A phenylalanine sits on a helix at the heart of this site, with leucines beside it and a more polar, charged helix nearby. It belongs to our target, a putative Gram-negative pili assembly chaperone from an unclassified Cyanobium, and the binder is a nanobody. Every structure and binding effect described here is a computational prediction, with nothing measured.

The target sequence, possibly one domain of the protein: MGSERPCVSLCSESLLGSLCREADRLWQRCRSLAGALERCMDPHLRARLSAELADLQRRRGELERLARAWHRRGGLDPLLLAFLAEISSRSIGRGVGEAL

The starting nanobody: QVQLVETGGGLVQAGGSLRLSCAASGRTFSGYIVAWFRQAPGTEREFVALIQARGSPTYADSVKGRFVISRDNDKNMAYLQMNSLKSEDTAIYYCGAVGSADYSPGRRSHYEVYWGQGTQVTVSS

Backbone model:
């Protein structure tokens, strides 16, 4: 019976799946803001962009810590938990010291 | 759009070894977390091992020290080396992968999960 796929997140969206989607969106938005900061010369706009980025990075930190806490509980999909942790801590720009 | 195919399963005597391979087509594994799960008849699917995009592995307690997961991003492959096999390792082994779907900039972002069809591993005593 090779026609059926094991399906955890594709069949319905769990709370963990929703958090994975949020974390993915946050990473992409943070990359966008980081890129804008590299090109922006206006001190007032830079201050606003930096404040927005800091807020988003704070939320990413919360998601990373949640994934680590939930990893120890069991009963949750280890693959999605690993993704949530990784995407929440993934580099948002090349100047952060790691290649993407 | 991504298909995962497991190979390398088969019949092996207890104490023996097998190496499972997971090949991806369509898109690269780079950036994806890859995992192996297994399911024996009448049981729920069980986590076996996963490997981060950057190569850090994690193992279920039942296989630590016996199984080694690895990846070769250039070949778009992941592997599960299974040593010191026991009868309780008998199962269908599935490869899965998860990653961000950001290859179309400016479109919606979401994560993707893919699964293979599985490969049978049977350990005889």
């Amino acid at each position: 019976m090779g026609s059926e796929r094991p399906c955890v997140s594709l069949c319905s969206e769990s709370l963990l799946g929703s958090l994975c989607r949020e974390a993915d969106r946050l990473w992409q938005r943070c990359r966008s803001l980081a890129g804008a900061l590299e090109r922006c010369m206006d001190p007032h706009l830079r201050a606003r962009l930096s404040a927005e980025l800091a807020d988003l990075q704070r939320r990413r930190g919360e998601l990373e810590r949640l994934a680590r806490a939930w990893h120890r509980r069991g009963g949750l999909d280890p693959l999605l938990l690993a993704f949530l942790a990784e995407i929440s801590s993934r580099s948002i720009g090349r100047g952060v010291g790691e290649a993407l | 759009q991504v298909q995962l195919v497991e190979t390398g399963g088969g019949l092996v005597q207890a104490g023996g070894s097998l190496r499972l391979s997971c090949a991806a087509s369509g898109r690269t594994f780079s950036g994806y977390i890859v995992a192996w799960f297994r399911q024996a008849p009448g049981t729920e699917r069980e986590f076996v091992a996963l490997i981060q995009a950057r190569g850090s592995p994690t193992y279920a307690d039942s296989v630590k020290g016996r199984f080694v997961i690895s990846r070769d991003n250039d070949k778009n492959m992941a592997y599960l080396q299974m040593n010191s096999l026991k009868s309780e390792d008998t199962a269908i082994y599935y490869c899965g992968a998860v990653g961000s779907a950001d290859y179309s900039p400016g479109r919606r972002s979401h994560y993707e999960v893919y699964w293979g069809q599985g490969t049978q591993v049977t350990v005889s005593s």

Residues are numbered sequentially along each chain, with no antibody scheme. The phenylalanine is target Phe83, which forms a hydrophobic patch with Pro78, Leu79, Leu80 and Ala82. The nanobody covers it with Ile33 and Ala35 of CDR1, Leu50 of CDR2, Val98 and Tyr111 of CDR3, and framework aromatics. Its CDR3 loop also reaches target Asp24, Arg25 and Gln28 on the polar helix. Each mutant is built on, and compared with, the best design so far.

The first mutant, D102L/S109N/Y111V, underperforms the starting design by a wide margin in silico. In the original CDR3, Asp102 rests against target Gln28, Ser109 against Arg25 and Gln28, and Tyr111 spans the target's Gly17, Cys20, Arg21, Leu80 and Phe83. The mutant has no reliable pose. Valine is probably too short to bridge the helices, though the other swaps may contribute.

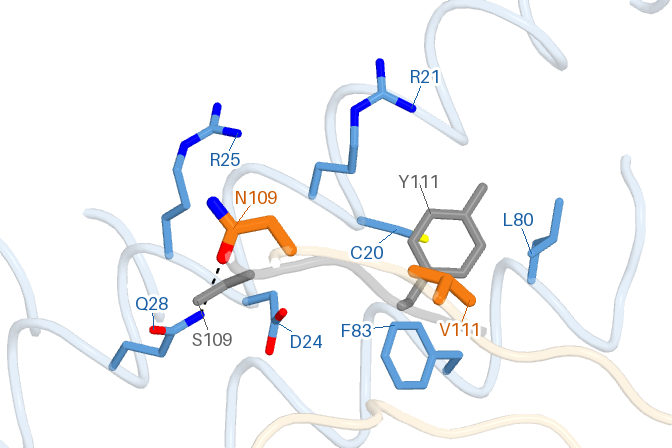
Y111V and S109N, with old side chains in gray and new ones in orange, near target Cys20, Arg21, Arg25, Gln28 and Phe83 in blue. Each close-up shows one of several predicted models, with close polar atoms joined by dashes; the text counts only contacts that most of the models share.

I33F/S100V/Y114D is predicted to weaken binding greatly. Binder Ile33 normally nestles against target Leu79, Ala82 and Phe83, while in CDR3, Ser100 hydrogen-bonds to target Asp24 and Tyr114 makes no lasting contact. The new arrangement is uncertain, but phenylalanine may crowd the patch, and valine has no hydroxyl to offer Asp24.

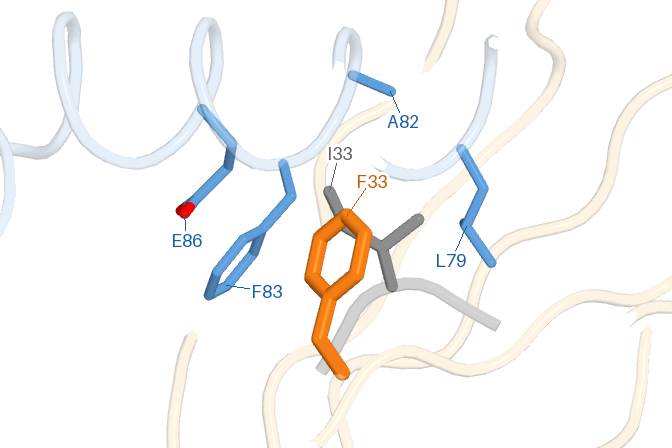
I33F beside target Leu79, Ala82, Phe83 and Glu86.

With V98M/S109Y/Y111N, the predicted effect is very harmful. A longer side chain replaces binder Val98 where it meets target Leu79 and Phe83, a bulky ring replaces Ser109, and a small amide replaces Tyr111. The nanobody cannot be placed with confidence, and poorer coverage of the hydrophobic patch is one plausible cause.

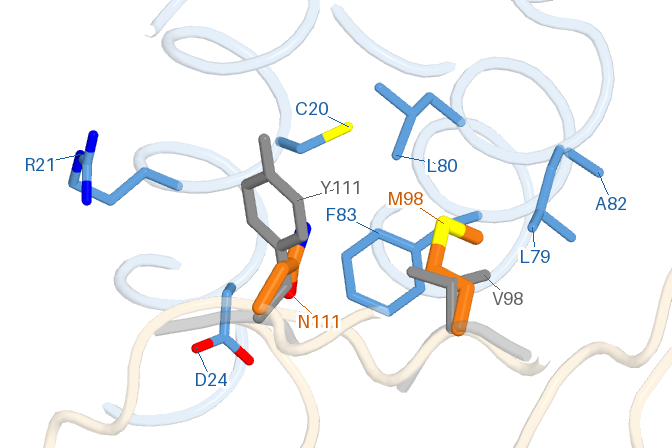
Y111N and V98M overlaid on the earlier pose, near target Cys20, Arg21, Leu79, Leu80 and Phe83.

S100Y/S109R underperforms badly in silico. Binder Tyr100 lies against target Phe83 in place of serine's bond to Asp24, which now forms a salt bridge with binder Arg109. These sound like useful contacts, but the nanobody shifts. Its Val113 gains target Leu80, while its Ile33 leaves Leu79 and Ala82 and its Phe47 leaves Pro78. The new contacts apparently fail to repay what is lost.

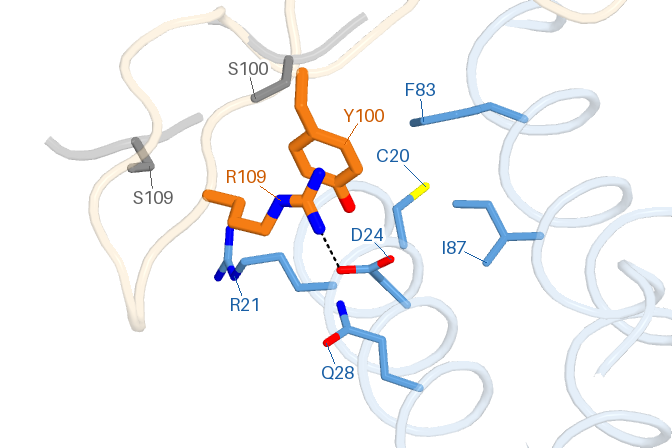
S100Y and S109R near target Asp24, Gln28 and Phe83, with the old binder overlaid on the new pose.

The swaps V98G/D102N/V113I are predicted to be very harmful. Glycine removes the binder side chain covering target Leu79 and Phe83, asparagine removes a charge beside target Gln28, and isoleucine enlarges a CDR3 valine that only grazes target Leu80. No dependable pose emerges, so a gap at position 98 remains a guess.

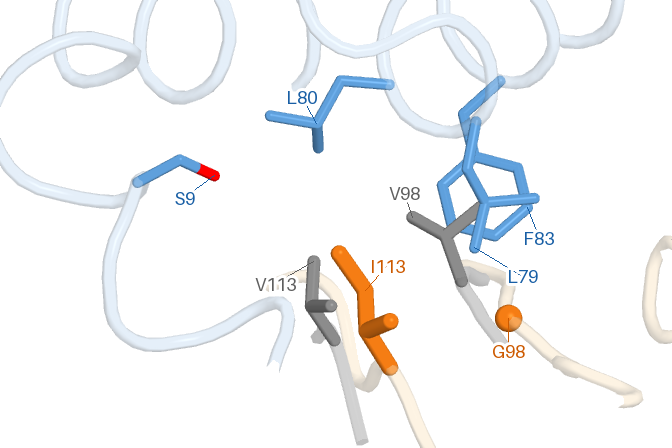
V113I and V98G with target Ser9, Leu79, Leu80 and Phe83.

A53S/D102Y/S109G is predicted to strengthen binding, and becomes the best design so far. In CDR2, Ser53 hydrogen-bonds to target Glu86, where alanine had no steady partner. Binder Tyr102 keeps the contact with target Gln28 and adds Trp27, a natural partner for an aromatic ring. Gly109 trades serine's packing for a backbone hydrogen bond with target Arg25.

The neighbors adjust too. Binder Ser100 now touches target Trp27, binder Gly31 makes a backbone hydrogen bond with target Arg90, and the backbone bond to target Asp24 passes from binder His110 to Ala101. CDR3 seems better seated on the polar helix, although no single swap can take the credit.

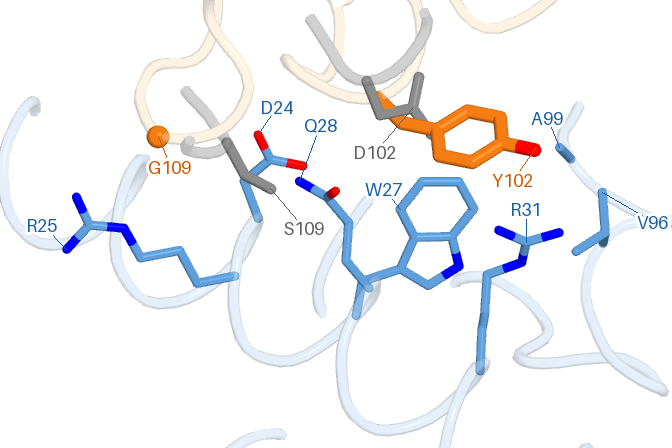
S109G and D102Y beside target Asp24, Arg25, Trp27 and Gln28.

Against this new design, S100I/Y102N underperforms severely in silico. Isoleucine cannot repeat serine's hydrogen bond to target Asp24, and asparagine lacks the broad face that tyrosine lays on target Trp27 and Gln28. Either loss could explain why the mutant finds no convincing pose.

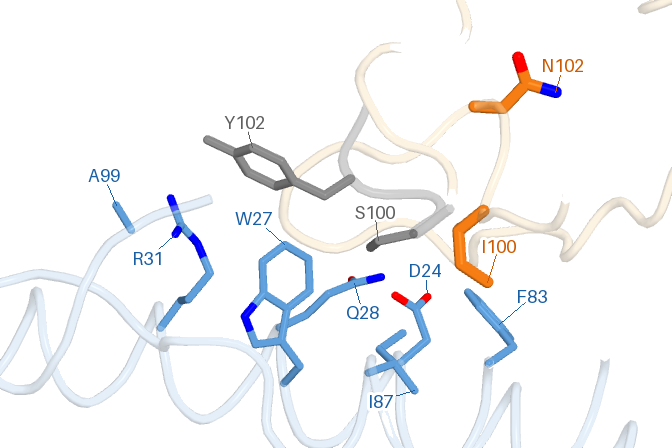
S100I and Y102N near target Asp24, Trp27, Gln28 and Phe83.

Y102G/Y103S is predicted to weaken binding sharply. It strips adjacent rings from CDR3, one lying on target Trp27 and Gln28 and the other on target Leu100, at the end of that chain. The complex becomes uncertain, perhaps because the loop is both more flexible and left with less packing surface.

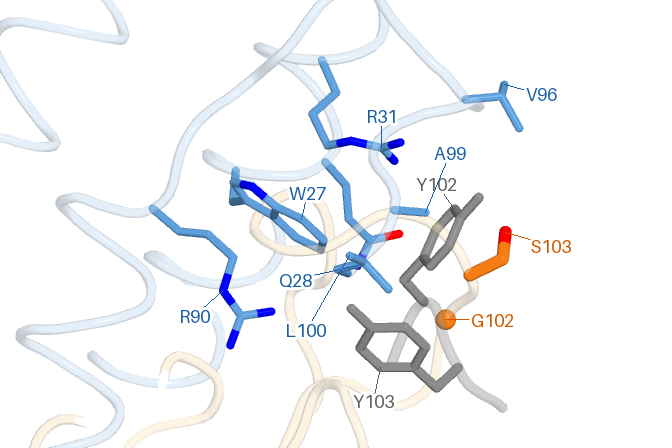
Y102G and Y103S overlaid on the earlier pose, with target Trp27, Gln28, Arg31 and Leu100.

H110G/V113L outperforms the best design so far in silico, and both swaps are carried forward. Binder His110 only brushes target Arg21 and Asp24, and glycine does much the same while also skimming Arg25. Position 113 stays peripheral, moving from target Leu79 and Leu80 to Glu4 and Leu79. The hydrogen bonds from binder Gly31 to target Arg90 and from Ser53 to Glu86 disappear. The contacts do not explain the gain, though a second consecutive glycine might let CDR3 turn with less strain.

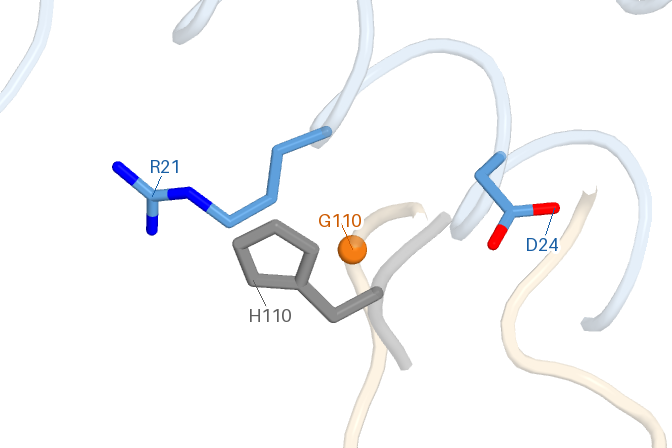
H110G beside target Arg21 and Asp24, with the old binder overlaid on the new pose.

For S100G/Y103S/R108S, the prediction is much weaker binding. Binder Tyr103 now only skims target Trp27, and Arg108, also in CDR3, has no stable partner. The clearest loss is therefore the Ser100 side chain, which bonds to target Asp24 and touches Trp27. Without a trustworthy pose, though, effects on loop shape remain possible for every swap.

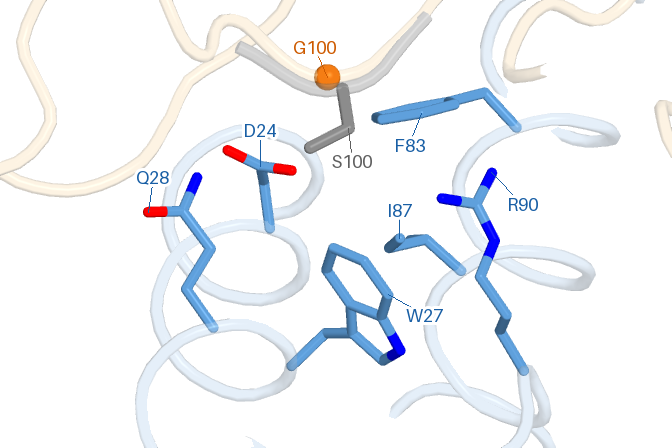
S100G among target Asp24, Trp27, Gln28 and Phe83.

G31R/I33V, a pair of CDR1 swaps, is predicted to be very harmful. Yet binder Val33 still meets target Leu79, Ala82 and Phe83, binder Arg31 turns a faint contact with target Arg90 into a backbone hydrogen bond, and Ser53 regains target Glu86. Nothing here accounts for the drop. Valine may fill the space less snugly than isoleucine, or arginine may bring unwelcome positive charge near Arg90.

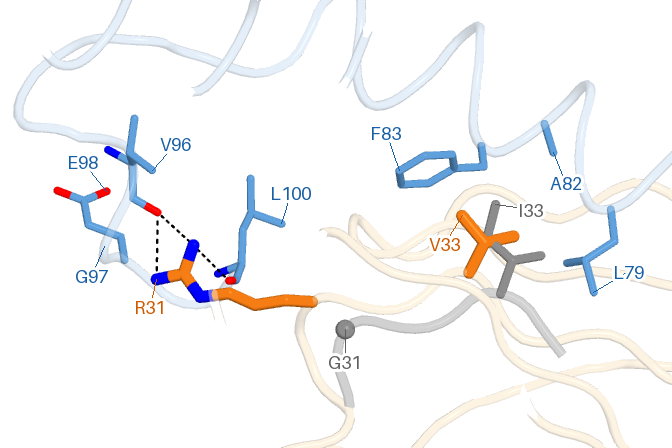
I33V and G31R with target Leu79, Ala82, Phe83 and Glu98.

In silico, G99A/Y102F/L113M underperforms by a large margin. Binder Ala99 grazes target Phe83 just as glycine did, but Phe102 loses hold of target Trp27 and Gln28, and the pose moves. Met113 settles on target Leu79 and Leu80, and binder Ile33 and Ser53 engage Glu86. Meanwhile, binder Ser100 leaves Trp27 and Ala101 loses its bond to Asp24. Tyrosine's hydroxyl may matter, or the other swaps may draw the loop off the polar helix.

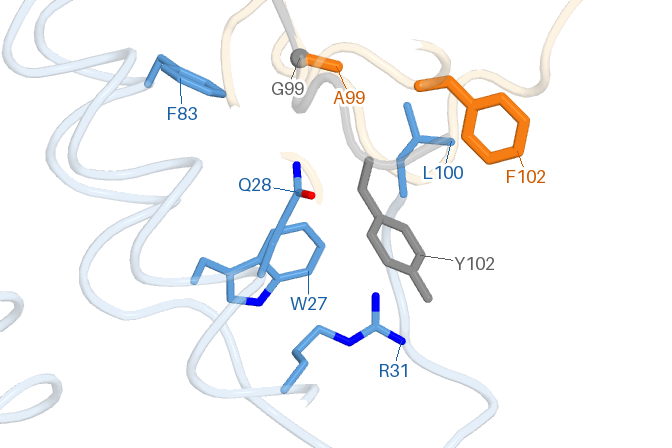
Y102F and G99A near target Trp27, Gln28 and Phe83.

Q52N/Y102L is predicted to weaken binding. In CDR2, Gln52 lightly touches target Ala82 and Glu86, and the shorter asparagine reaches only Glu86. Leu102 fails to keep tyrosine's contacts with target Trp27 and Gln28, and binder Ala101 lets go of Asp24. Gains between binder Gly31 and target Arg90, and from binder Ile33 and Ser53 to Glu86, seem unable to offset the looser CDR3.

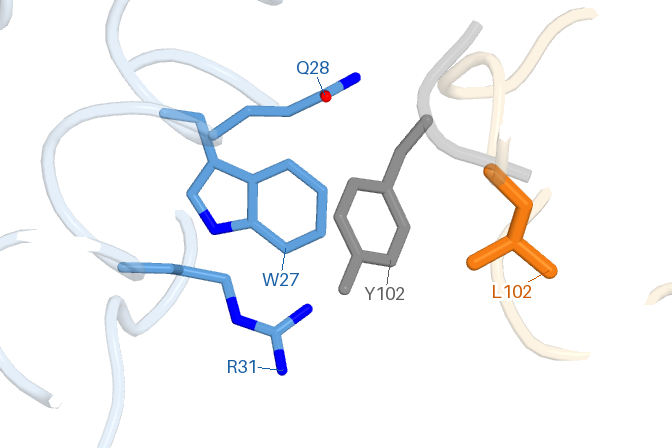
Y102L with target Trp27, Gln28 and Arg31.

The mutant S100V/G109H underperforms heavily in silico. Valine puts a branched, nonpolar group where serine bonds to target Asp24, and histidine adds a ring where Gly109 now passes lightly over target Arg21 and Arg25. The pose is unresolved, and either the missing hydroxyl or the added bulk could be responsible.

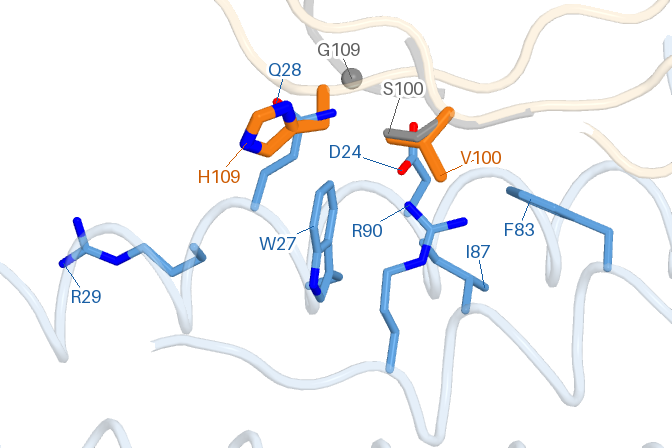
S100V and G109H overlaid on the earlier pose, near target Asp24, Trp27, Gln28 and Arg29.

R108H/G109A/G110S is predicted to be highly harmful. Little direct contact is at stake, since binder Arg108 has no steady partner and the glycines only skim target Arg21, Asp24 and Arg25. Even so, the mutant has no well-defined placement. This suggests that the stretch matters for its shape, as glycine allows backbone angles that other residues resist.

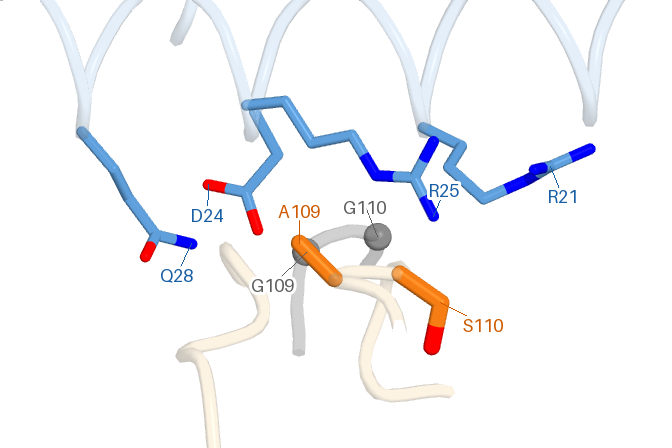
G110S and G109A overlaid on the earlier pose, beside target Arg21, Asp24, Arg25 and Gln28.

Binding is predicted to weaken greatly with A101S/Y102P. Neither new residue holds on to the target, so the backbone bond to its Asp24 and the packing on its Trp27 and Gln28 are gone. Binder Ser100 also slips off Trp27. Proline restricts the backbone and may bend this segment away from the helix.

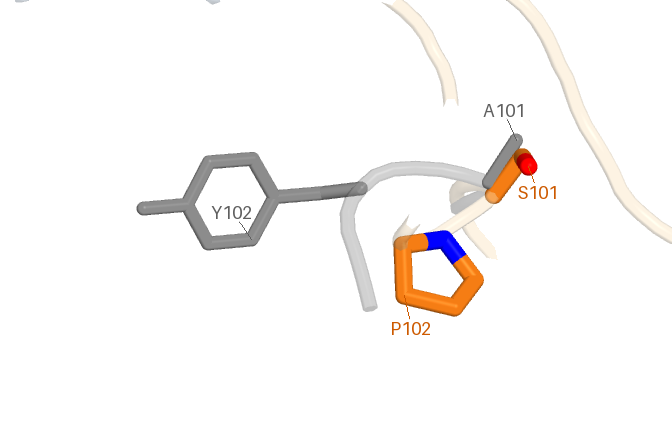
Y102P and A101S, with the old binder overlaid on the new pose.

A101G/P105G is predicted to be harmless but brings no clear gain, so it is not carried forward. Binder Gly101 keeps the bond to target Asp24, which makes sense for a backbone interaction. Position 105 in CDR3 has no lasting contact before or after, and binder Arg108 picks up a backbone hydrogen bond with target Arg25. Both replaced side chains appear dispensable.

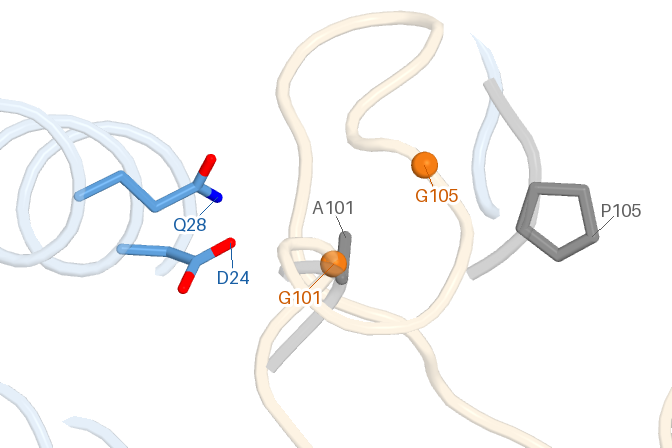
A101G and P105G with target Asp24 and Gln28.

A35Y/Y102L/G109W underperforms drastically in silico. Large rings replace binder Ala35, which sits against target Leu79, and Gly109, beside target Arg21 and Arg25. The ring that lies on target Trp27 and Gln28 is removed at the same time. No credible pose results, plausibly through a mix of crowding and lost packing.

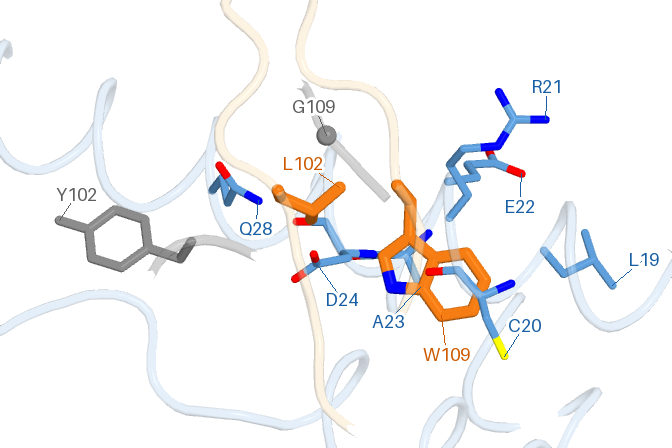
G109W and Y102L overlaid on the earlier pose, near target Cys20, Arg21, Asp24 and Gln28.

The combination S100D/A101L/G109A is predicted to be very harmful. Aspartate brings a negative charge to where serine bonds with the likewise negative target Asp24. Leucine adds bulk to binder position 101, whose backbone holds that same residue, and alanine may stiffen the turn by target Arg21 and Arg25. Repulsion is a reasonable suspect, but the pose is too uncertain to confirm it.

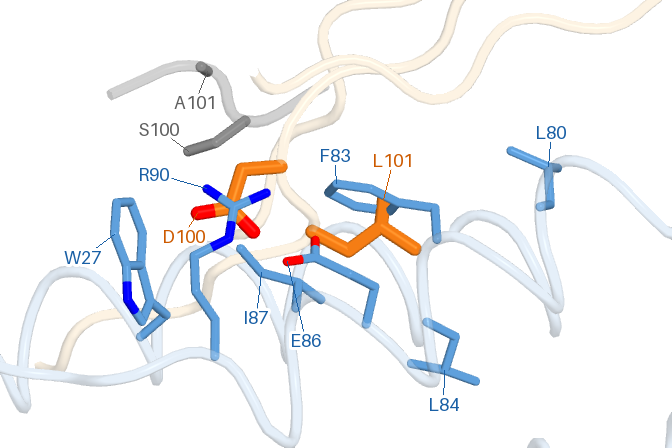
A101L and S100D overlaid on the earlier pose, with target Trp27, Phe83, Glu86 and Ile87.

The best design overall carries A53S/D102Y/S109G/H110G/V113L. It far outperforms the starting nanobody in silico, and its interface is predicted with confidence.

Its sequence: QVQLVETGGGLVQAGGSLRLSCAASGRTFSGYIVAWFRQAPGTEREFVALIQSRGSPTYADSVKGRFVISRDNDKNMAYLQMNSLKSEDTAIYYCGAVGSAYYSPGRRGGYELYWGQGTQVTVSS

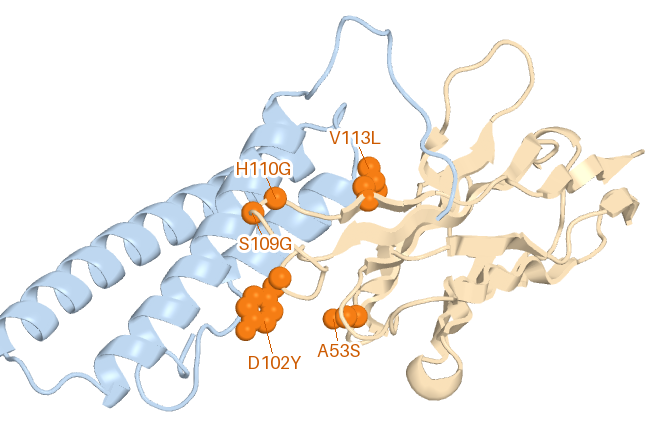
The whole final complex, with the target in pale blue, the binder in pale orange and the side chains that differ from the start as orange spheres.

Taken together, the predictions favor a binder that covers the hydrophobic patch while holding CDR3 against the polar helix. On the patch, binder Ile33, Ala35, Leu50 and Val98, with framework Phe37 and Phe47, supply nonpolar side chains for target Pro78, Leu79, Ala82 and Phe83. The large ring of binder Tyr111 bridges the helices. Every mutant that resizes position 33, 35, 98 or 111 fares much worse, although each carries other swaps too.

On the polar helix, the favored arrangement is a small hydrogen-bond donor, serine, at binder position 100, with the backbone of position 101 joining it at target Asp24. Alanine or glycine serves at 101. Tyrosine is preferred at 102 to cover target Trp27 and Gln28, and glycines at 109 and 110 seem to suit the turn. Binder Ser53 and Leu113 belong to the improved designs, but their own contributions are unknown.

The predictions argue against greasy, bulky or acidic residues at binder position 100, against replacing Tyr102, and against filling in the glycine turn. They also give little reason to chase extra hydrogen bonds with target Glu86 or Arg90, which turn up in better and worse mutants alike and are absent from the best design.